Q: The target is orotate phosphoribosyltransferase from Bacteroidota, and the binder is a 94-residue minibinder.

Target sequence: MKIAPKAELINTSDEILFNLLSDLNNLKDFLPAEKIENWSATSDSCSFKIKGLAEVGLKKVATTPNSLIYLDSFKAPFKFTLNFYLEKIEDNKTNTSFVFEANINPFMKMMLEKPLNQFFNEIIVNLKARY

Starting binder: SEADLNNMRKQYSNLIIMSVKLMIKKFKEVLAKGPKEAKEIKKAIKELKDYLKKFKKLYKQKKYKEFVEYLDKNEADLVKIHDFLVEVQDEANQ

Modelled complex:
Amino acid sequence: MKIAPKAELINTSDEILFNLLSDLNNLKDFLPAEKIENWSATSDSCSFKIKGLAEVGLKKVATTPNSLIYLDSFKAPFKFTLNFYLEKIEDNKTNTSFVFEANINPFMKMMLEKPLNQFFNEIIVNLKARY
Amino acid sequence: SEADLNNMRKQYSNLIIMSVKLMIKKFKEVLAKGPKEAKEIKKAIKELKDYLKKFKKLYKQKKYKEFVEYLDKNEADLVKIHDFLVEVQDEANQ
């Protein structure tokens, strides 16, 4: 299963976005606050519960400065990856996208695809609204 | 770690159980609207309740490996039942 929300042009620099997204303490600000609980984080990891669904942990395992943040799952119902991609367009405009990817049973894919698309779309909306 | 894998399998099994419960709820909502497929919907609910009973038994016994094996064996049937739910939901909304 692969979920990639439409990329959005964010009105800030790739460096500012990279520094923001590289510190997982900041990720809470862009998650749907009404849908999560039990938030905990460091610069390199976070964990939270998606209400009525599951516990989720993310850990930063690699970066490419100003262009990529690579996150792996832990404490989750299945293994997945979450990658943020940053592309400088102008000094104050960065094309931002992310890709969620998991190897899961076709039945679970059908049940989870729409809720996860909605959850991840809210992240991009919140990020764009900040800038 | 082995504890992390066990927690992952437990959460995955719980998501499957919740998904089957949701499908039963949605079929019951459609059934309440008096659809022409009422007999087929009742049959689908019974099949889902049989799946749910087996999934719950394996979950309670902490047999998560057997749970996933049972799911994988029956995934095509569960997908077909879900496709039927989507079809009857769309018809009920016309």

A: All the structures and binding effects discussed here are computed predictions, not measurements.

Q: The first candidate is Y12P. In the binder's first helix, Y12 rests against the target's P77, F78 and M108. What does proline do there?

A: The modelled interaction gets much weaker, and no reliable bound arrangement emerges. Proline removes the aromatic ring and lacks the backbone NH that a helix uses for hydrogen bonding, so it probably costs both packing and helix shape. The starting design stays.

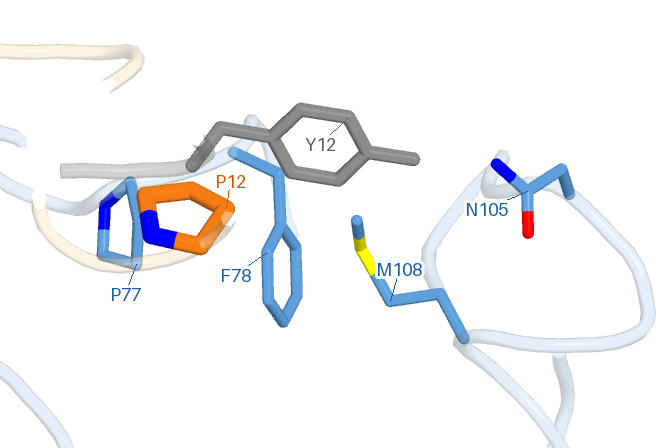
The binder's Y12P swap near target P77, F78 and M108, with the old side chain gray, the new one orange and target residues blue. In every panel, a dashed line is a polar contact in that particular model; the text goes by what most predictions agree on, which may be fewer bonds.

Q: What about M8W/L15Y/L78V? In the first helix, M8 touches the target's P77 and F78, and L15 its L53, P77 and M108. In the third helix, L78 meets target F107.

A: The set is predicted to be severely damaging, leaving the binder without a well-defined placement. Two larger rings may crowd the interface while valine shortens the reach toward F107, but the three effects cannot be separated.

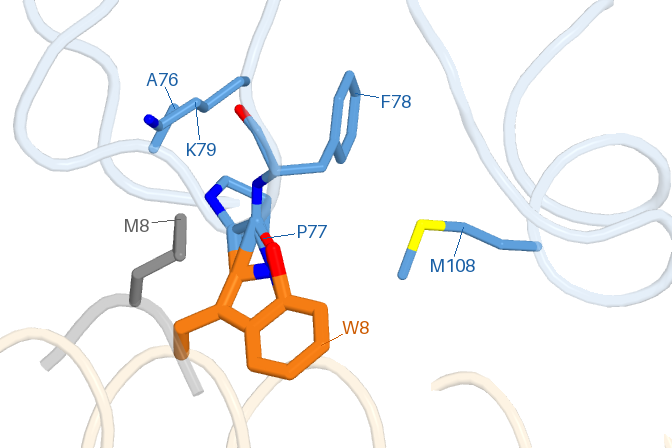
M8W beside target A76, P77, F78 and M108.

Q: Next is Q11V/I16Q/M23Y, all in the first helix. Q11 hydrogen-bonds to the backbone of target E55 and touches E55 and P77. I16 lies against target M108, and M23 against F107 and M111.

A: The modelled interaction gets stronger, making this the best design so far. V11 nestles against the target's A54 and P77, Q16 hydrogen-bonds to N105, and Y23 bonds to the P106 backbone while touching F107 and M110. The binder also shifts: its L15 and M18 reach target M111, and its M8 leaves P77 and F78 for A76. Valine plausibly suits its small nonpolar neighbours and glutamine the N105 amide, though no single swap can take the credit.

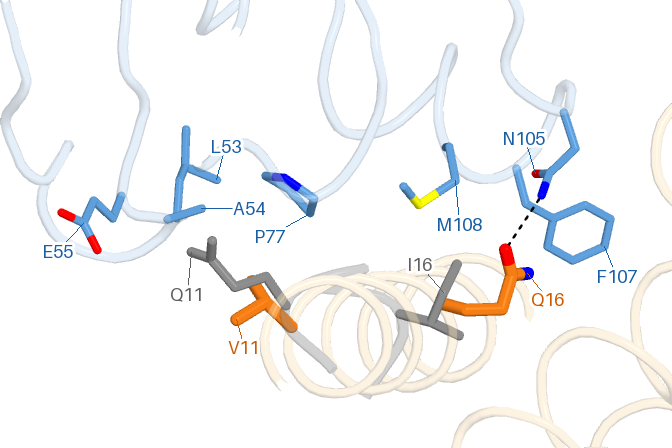
Q11V and I16Q with target A54, E55, P77, N105 and M108.

Q: On that design, how does Y12H/L15M/I81V fare? Y12 now touches the target's P77 and M108, L15 those two and M111, and third-helix I81 touches F107.

A: The modelled interaction gets weaker, so these swaps are dropped. All three positions keep their partners, and H12 even adds a hydrogen bond to the P77 backbone. The contacts do not explain the loss, although a more polar ring, a floppier chain and a shorter one could each fit less snugly.

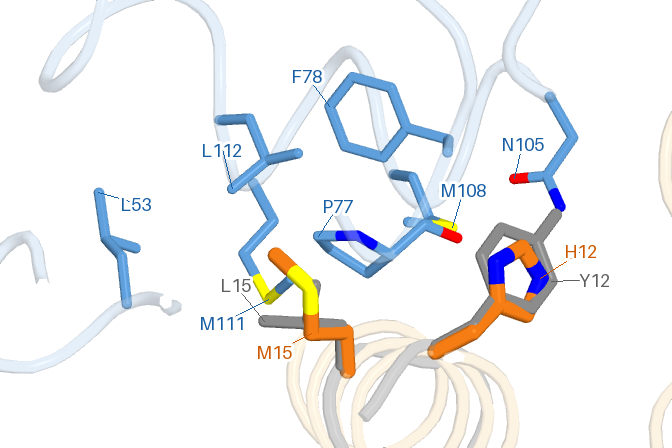
Y12H and L15M among target P77, M108 and M111.

Q: The binder's H82, in the third helix, sits against target P106 and F107. What comes of H82F?

A: It is predicted to be highly damaging, with no dependable docking position. Phenylalanine might seem suited to such nonpolar neighbours, but histidine's smaller size or polarity may matter here.

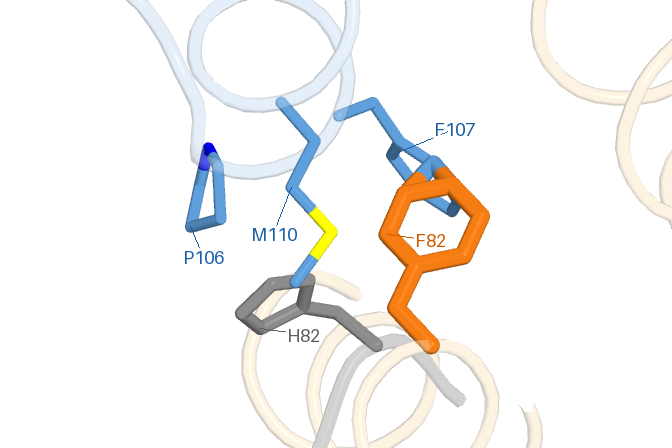
H82F next to target P106, F107 and M110.

Q: And L15D, replacing the binder leucine that contacts the target's P77, M108 and M111?

A: The modelled interaction becomes far weaker, and the complex has no trustworthy arrangement. Aspartate puts a short, charged group among nonpolar side chains, where it would probably lose water without finding a partner.

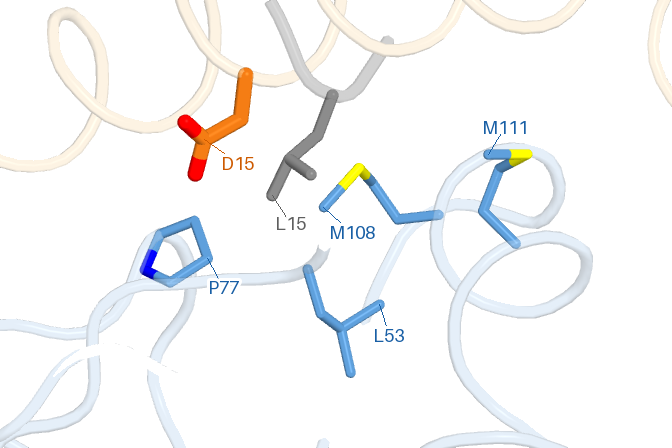
L15D facing target P77, M108 and M111.

Q: In the first helix, M18 leans on target M111. How does M18R turn out?

A: This swap is predicted to be advantageous and joins the best design so far. R18 keeps the M111 contact and adds a hydrogen bond to the backbone of target G52. Arginine's hydrocarbon stem can likely stand in for methionine while its polar tip reaches the loop.

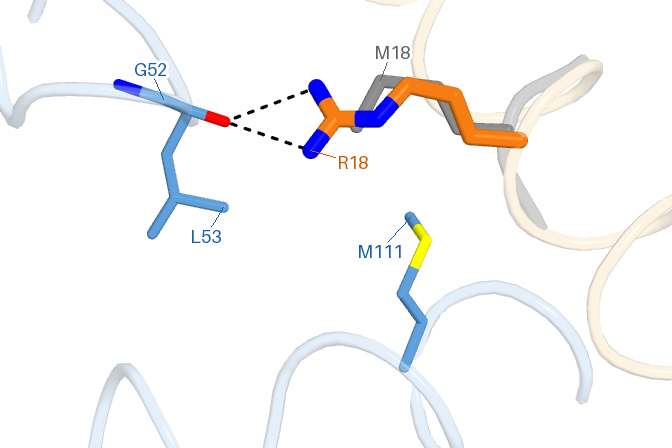
M18R with target G52, L53 and M111.

Q: With R18 in place, H82F comes up again. The binder's H82 still contacts target P106 and F107.

A: Once more the modelled interaction gets much weaker, though this time there is a bound structure to examine. F82 touches F107 and M110 but leaves P106. Binder residues Y12, S19 and Y23 form new hydrogen bonds, while Q16 loses its bond to target N105 and R18 loses M111. The new ring seems to unsettle the wider interface, and the added bonds do not compensate.

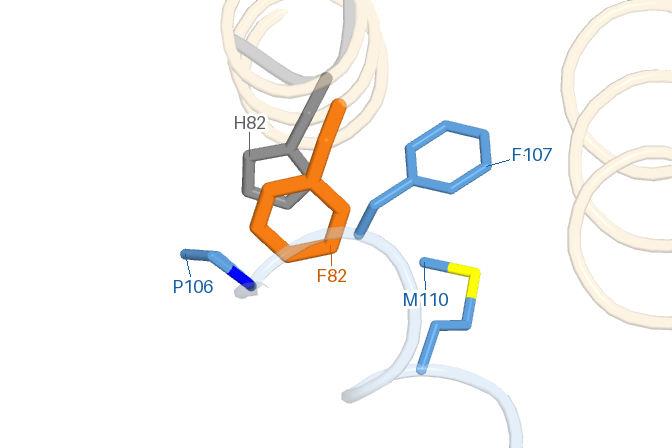
H82F in the R18 design, near target P106, F107 and M110.

Q: What about K43Q? K43 is in the binder's second helix and has no consistent contact with the target.

A: It is predicted to be tolerated, with essentially no change, and is not adopted. Q43 also stays clear of the target, which probably explains the indifference. Binder M8 loses a contact with target K75, at no evident cost.

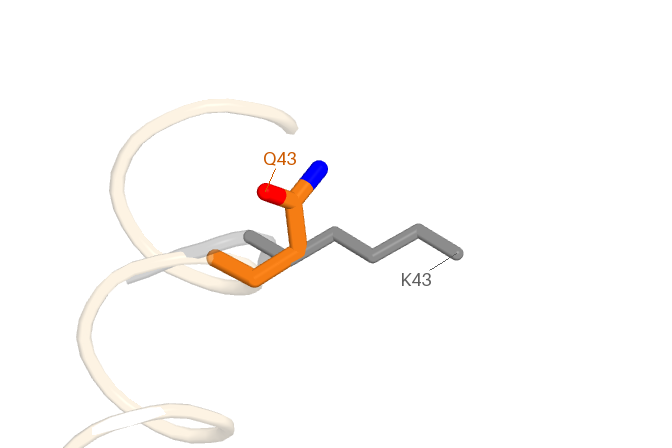
K43Q, with no target residue close enough to draw.

Q: The next candidate is R18Y/S19D/L85I. R18 bonds to the target's G52 backbone and touches M111, S19 lies against F107 and M111, and third-helix L85 meets M110.

A: Together they are predicted to be very damaging, and the binder finds no convincing placement. Removing arginine's reach to G52 and bringing a charge up to F107 are both plausible causes, but this candidate isolates neither.

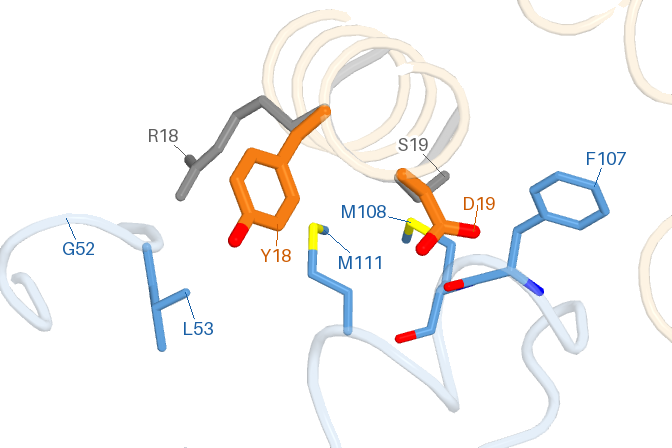
R18Y and S19D overlaid on the earlier design's pose, with target G52, F107 and M111.

Q: K26, further along the first helix, rests on target M110. What happens with K26Q?

A: The modelled interaction gets substantially weaker. Q26 only grazes M110, suggesting that lysine's long hydrocarbon stem supplies useful packing. Losing the charge may matter too, since one small contact hardly accounts for so large a drop.

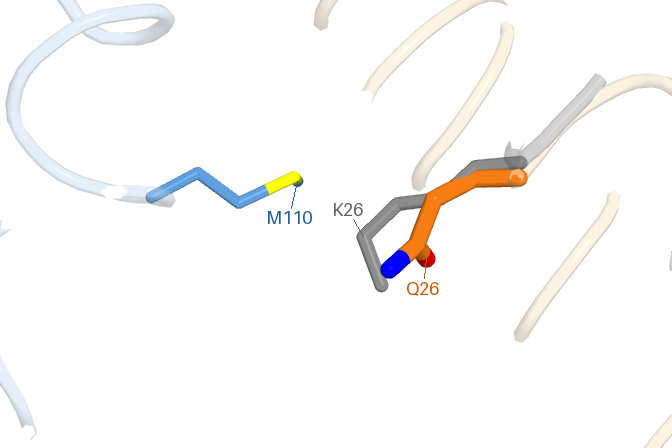
K26Q beside target M110.

Q: How about S19Y, at the binder serine that touches target F107 and M111?

A: The swap is predicted to be strongly damaging, and no clear binding mode remains. If even serine reaches both residues, the helix probably runs too close to the target to leave room for tyrosine.

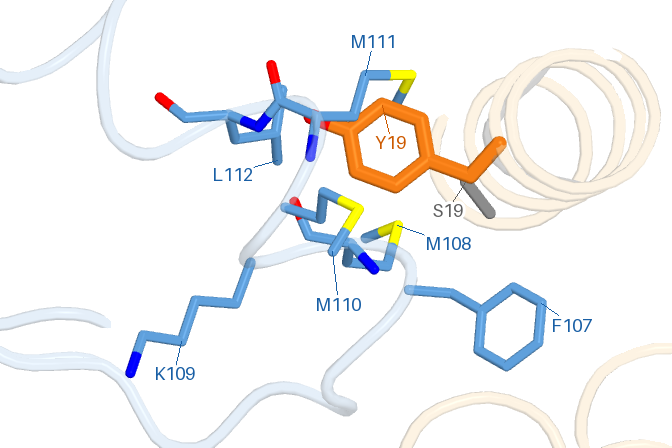
S19Y overlaid on the earlier design's pose, with target F107, M108 and M111.

Q: Now Y12F/K26S/L48F. Y12 contacts the target's P77, F78 and M108 in this design, K26 contacts M110, and second-helix L48 contacts F107.

A: The modelled interaction is far weaker, with the binder's position left uncertain. Shortening K26 was already costly in the predictions, so serine is a reasonable suspect. The missing tyrosine hydroxyl or the added bulk at 48 could also contribute.

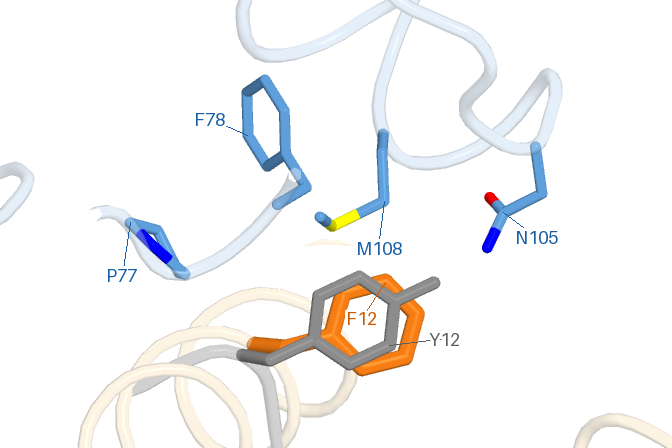
Y12F overlaid on the earlier design's pose, with target P77, F78, N105 and M108.

Q: Y23M restores the binder's original methionine. Y23 hydrogen-bonds to the backbone of target P106 and touches F107 and M110. What is the effect?

A: The modelled interaction gets stronger, and this becomes the best design so far. M23 gives up the hydrogen bond but keeps F107 and M110. Binder L71 now reaches F107 and E75 bonds to target N105, while V20 and L48 lose F107. Flexible methionine may let the third helix settle more favorably. This also suggests that the earlier triple swap owed its gain to Q11V, I16Q or both.

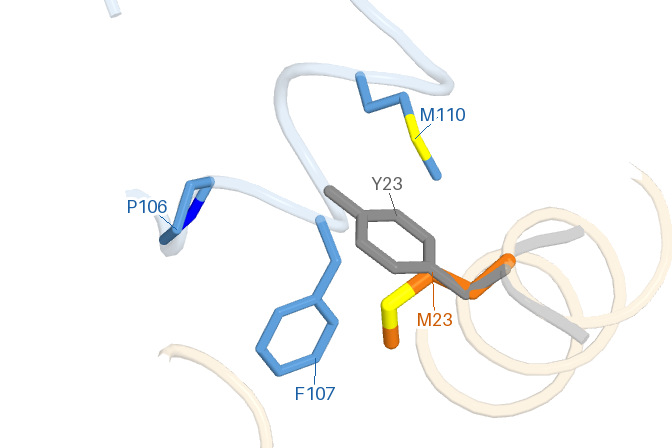
Y23M with target P106, F107 and M110.

Q: What does S19D do on its own? The binder's S19 still faces target F107 and M111.

A: It is predicted to be severely damaging, yielding no credible complex. Aspartate is much smaller than tyrosine, yet it is still bigger than serine and charged. The site seems to have little tolerance for added bulk, and probably none for a buried charge.

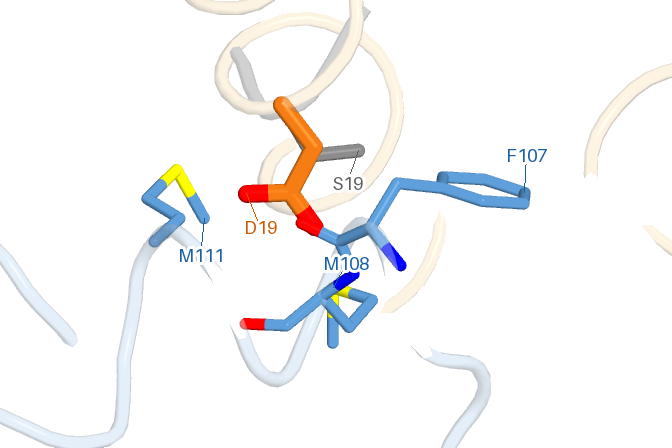
S19D overlaid on the earlier design's pose, with target F107, M108 and M111.

Q: L15V keeps the side chain nonpolar where the binder's leucine meets target P77, M108 and M111. How does it fare?

A: The modelled interaction weakens sharply. V15 loses all three partners and touches target L112 instead. Binder Q16 loses its hydrogen bond to N105 and E75 its packing there, although N7 gains a bond to target E55. Being nonpolar is apparently not enough, and leucine's length and shape seem to matter.

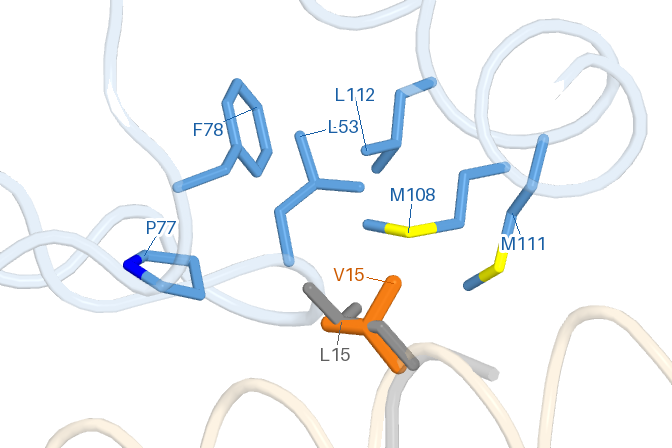
L15V among target P77, M108, M111 and L112.

Q: In the binder's third helix, L71 touches target F107. What about L71E?

A: This one is predicted to be damaging. E71 trades the F107 contact for a hydrogen bond to target N105, and binder Q16 and E75 both lose their bonds to that residue. Q16 picks up F107, but the glutamate appears to displace existing partners of N105 rather than add to them.

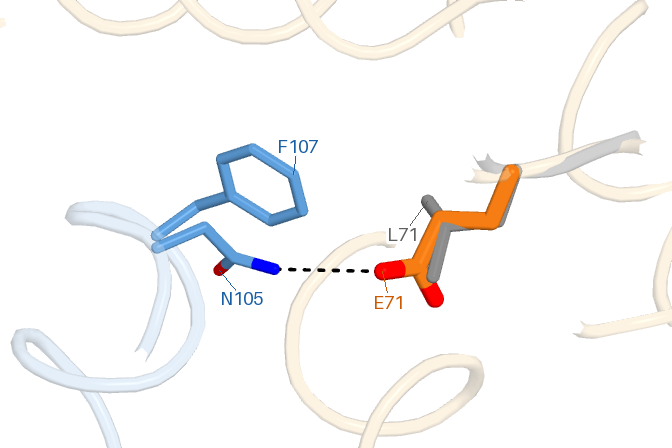
L71E near target N105 and F107.

Q: Consider M8F/L15I/E75Q. M8 touches the target's K75 and A76, L15 its P77, M108 and M111, and third-helix E75 touches and hydrogen-bonds to N105.

A: The modelled interaction gets much weaker, and no placement can be trusted. Isoleucine branches next to the backbone as valine does, so it may share that poor fit at 15. The other two swaps could be just as responsible.

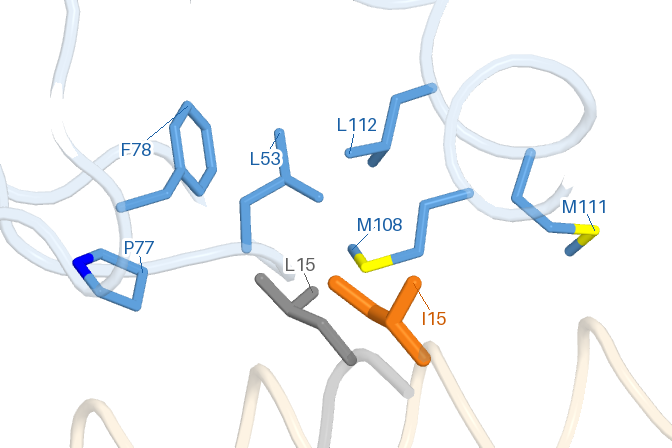
L15I with target P77, M108 and M111.

Q: Near the start of the binder's first helix, N7 only brushes target E55. What does N7H bring?

A: It is predicted to be tolerated, leaving things about level, and is not kept. H7 touches and hydrogen-bonds to E55, and binder D4 forms a salt bridge with target K75. Such polar pairs at the edge probably gain little over contact with water.

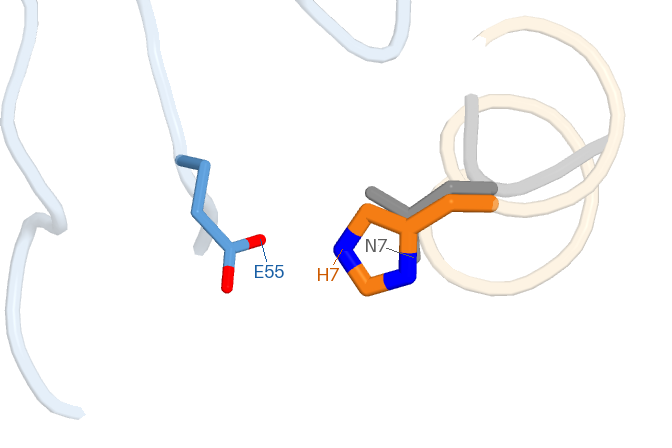
N7H beside target E55.

Q: Which design comes out best overall?

A: The one carrying Q11V/I16Q/M18R, with position 23 back to methionine. Its modelled interaction is much stronger than the starting design's, and its interface is predicted with confidence.

Final binder: SEADLNNMRKVYSNLQIRSVKLMIKKFKEVLAKGPKEAKEIKKAIKELKDYLKKFKKLYKQKKYKEFVEYLDKNEADLVKIHDFLVEVQDEANQ

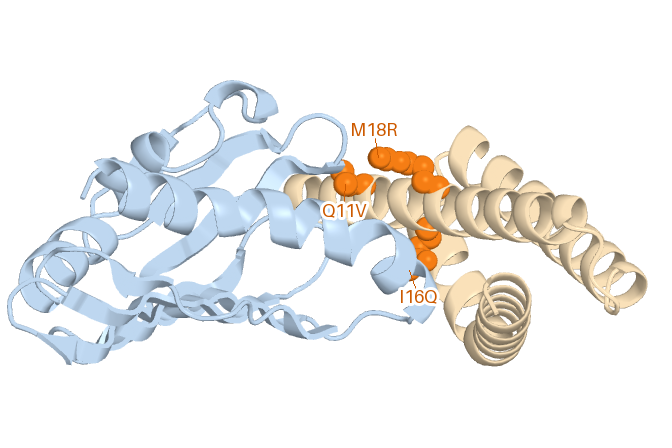
The whole final complex, with the target pale blue, the binder pale orange and the side chains that differ from the start as orange spheres.

Q: What does this target want from a binder?

A: The predictions favor close nonpolar packing over the target's P77 and its helical stretch of P106, F107, M108, M110 and M111. On the binder's first helix, that means leucine at 15, a small uncharged serine at 19, methionine rather than tyrosine at 23, and a long lysine at 26. Y12 is worth keeping, and V11 and L22 extend the surface. On the third helix, L71, L78, V79 and H82 cover F107 and P106.

Around that patch, the predictions favor a few well-placed hydrogen bonds: binder R18 to the target's G52 backbone, and binder Q16 and E75 to N105. Support for V11 and Q16 comes from a combined swap, so their separate worth is unknown.

They argue against proline at 12, acidic residues at 15, 19 or 71, shortening 15 or 26, tyrosine at 19 and phenylalanine at 82. Extra hydrogen bonds bring little predicted benefit when they sit at the fringe or displace existing contacts.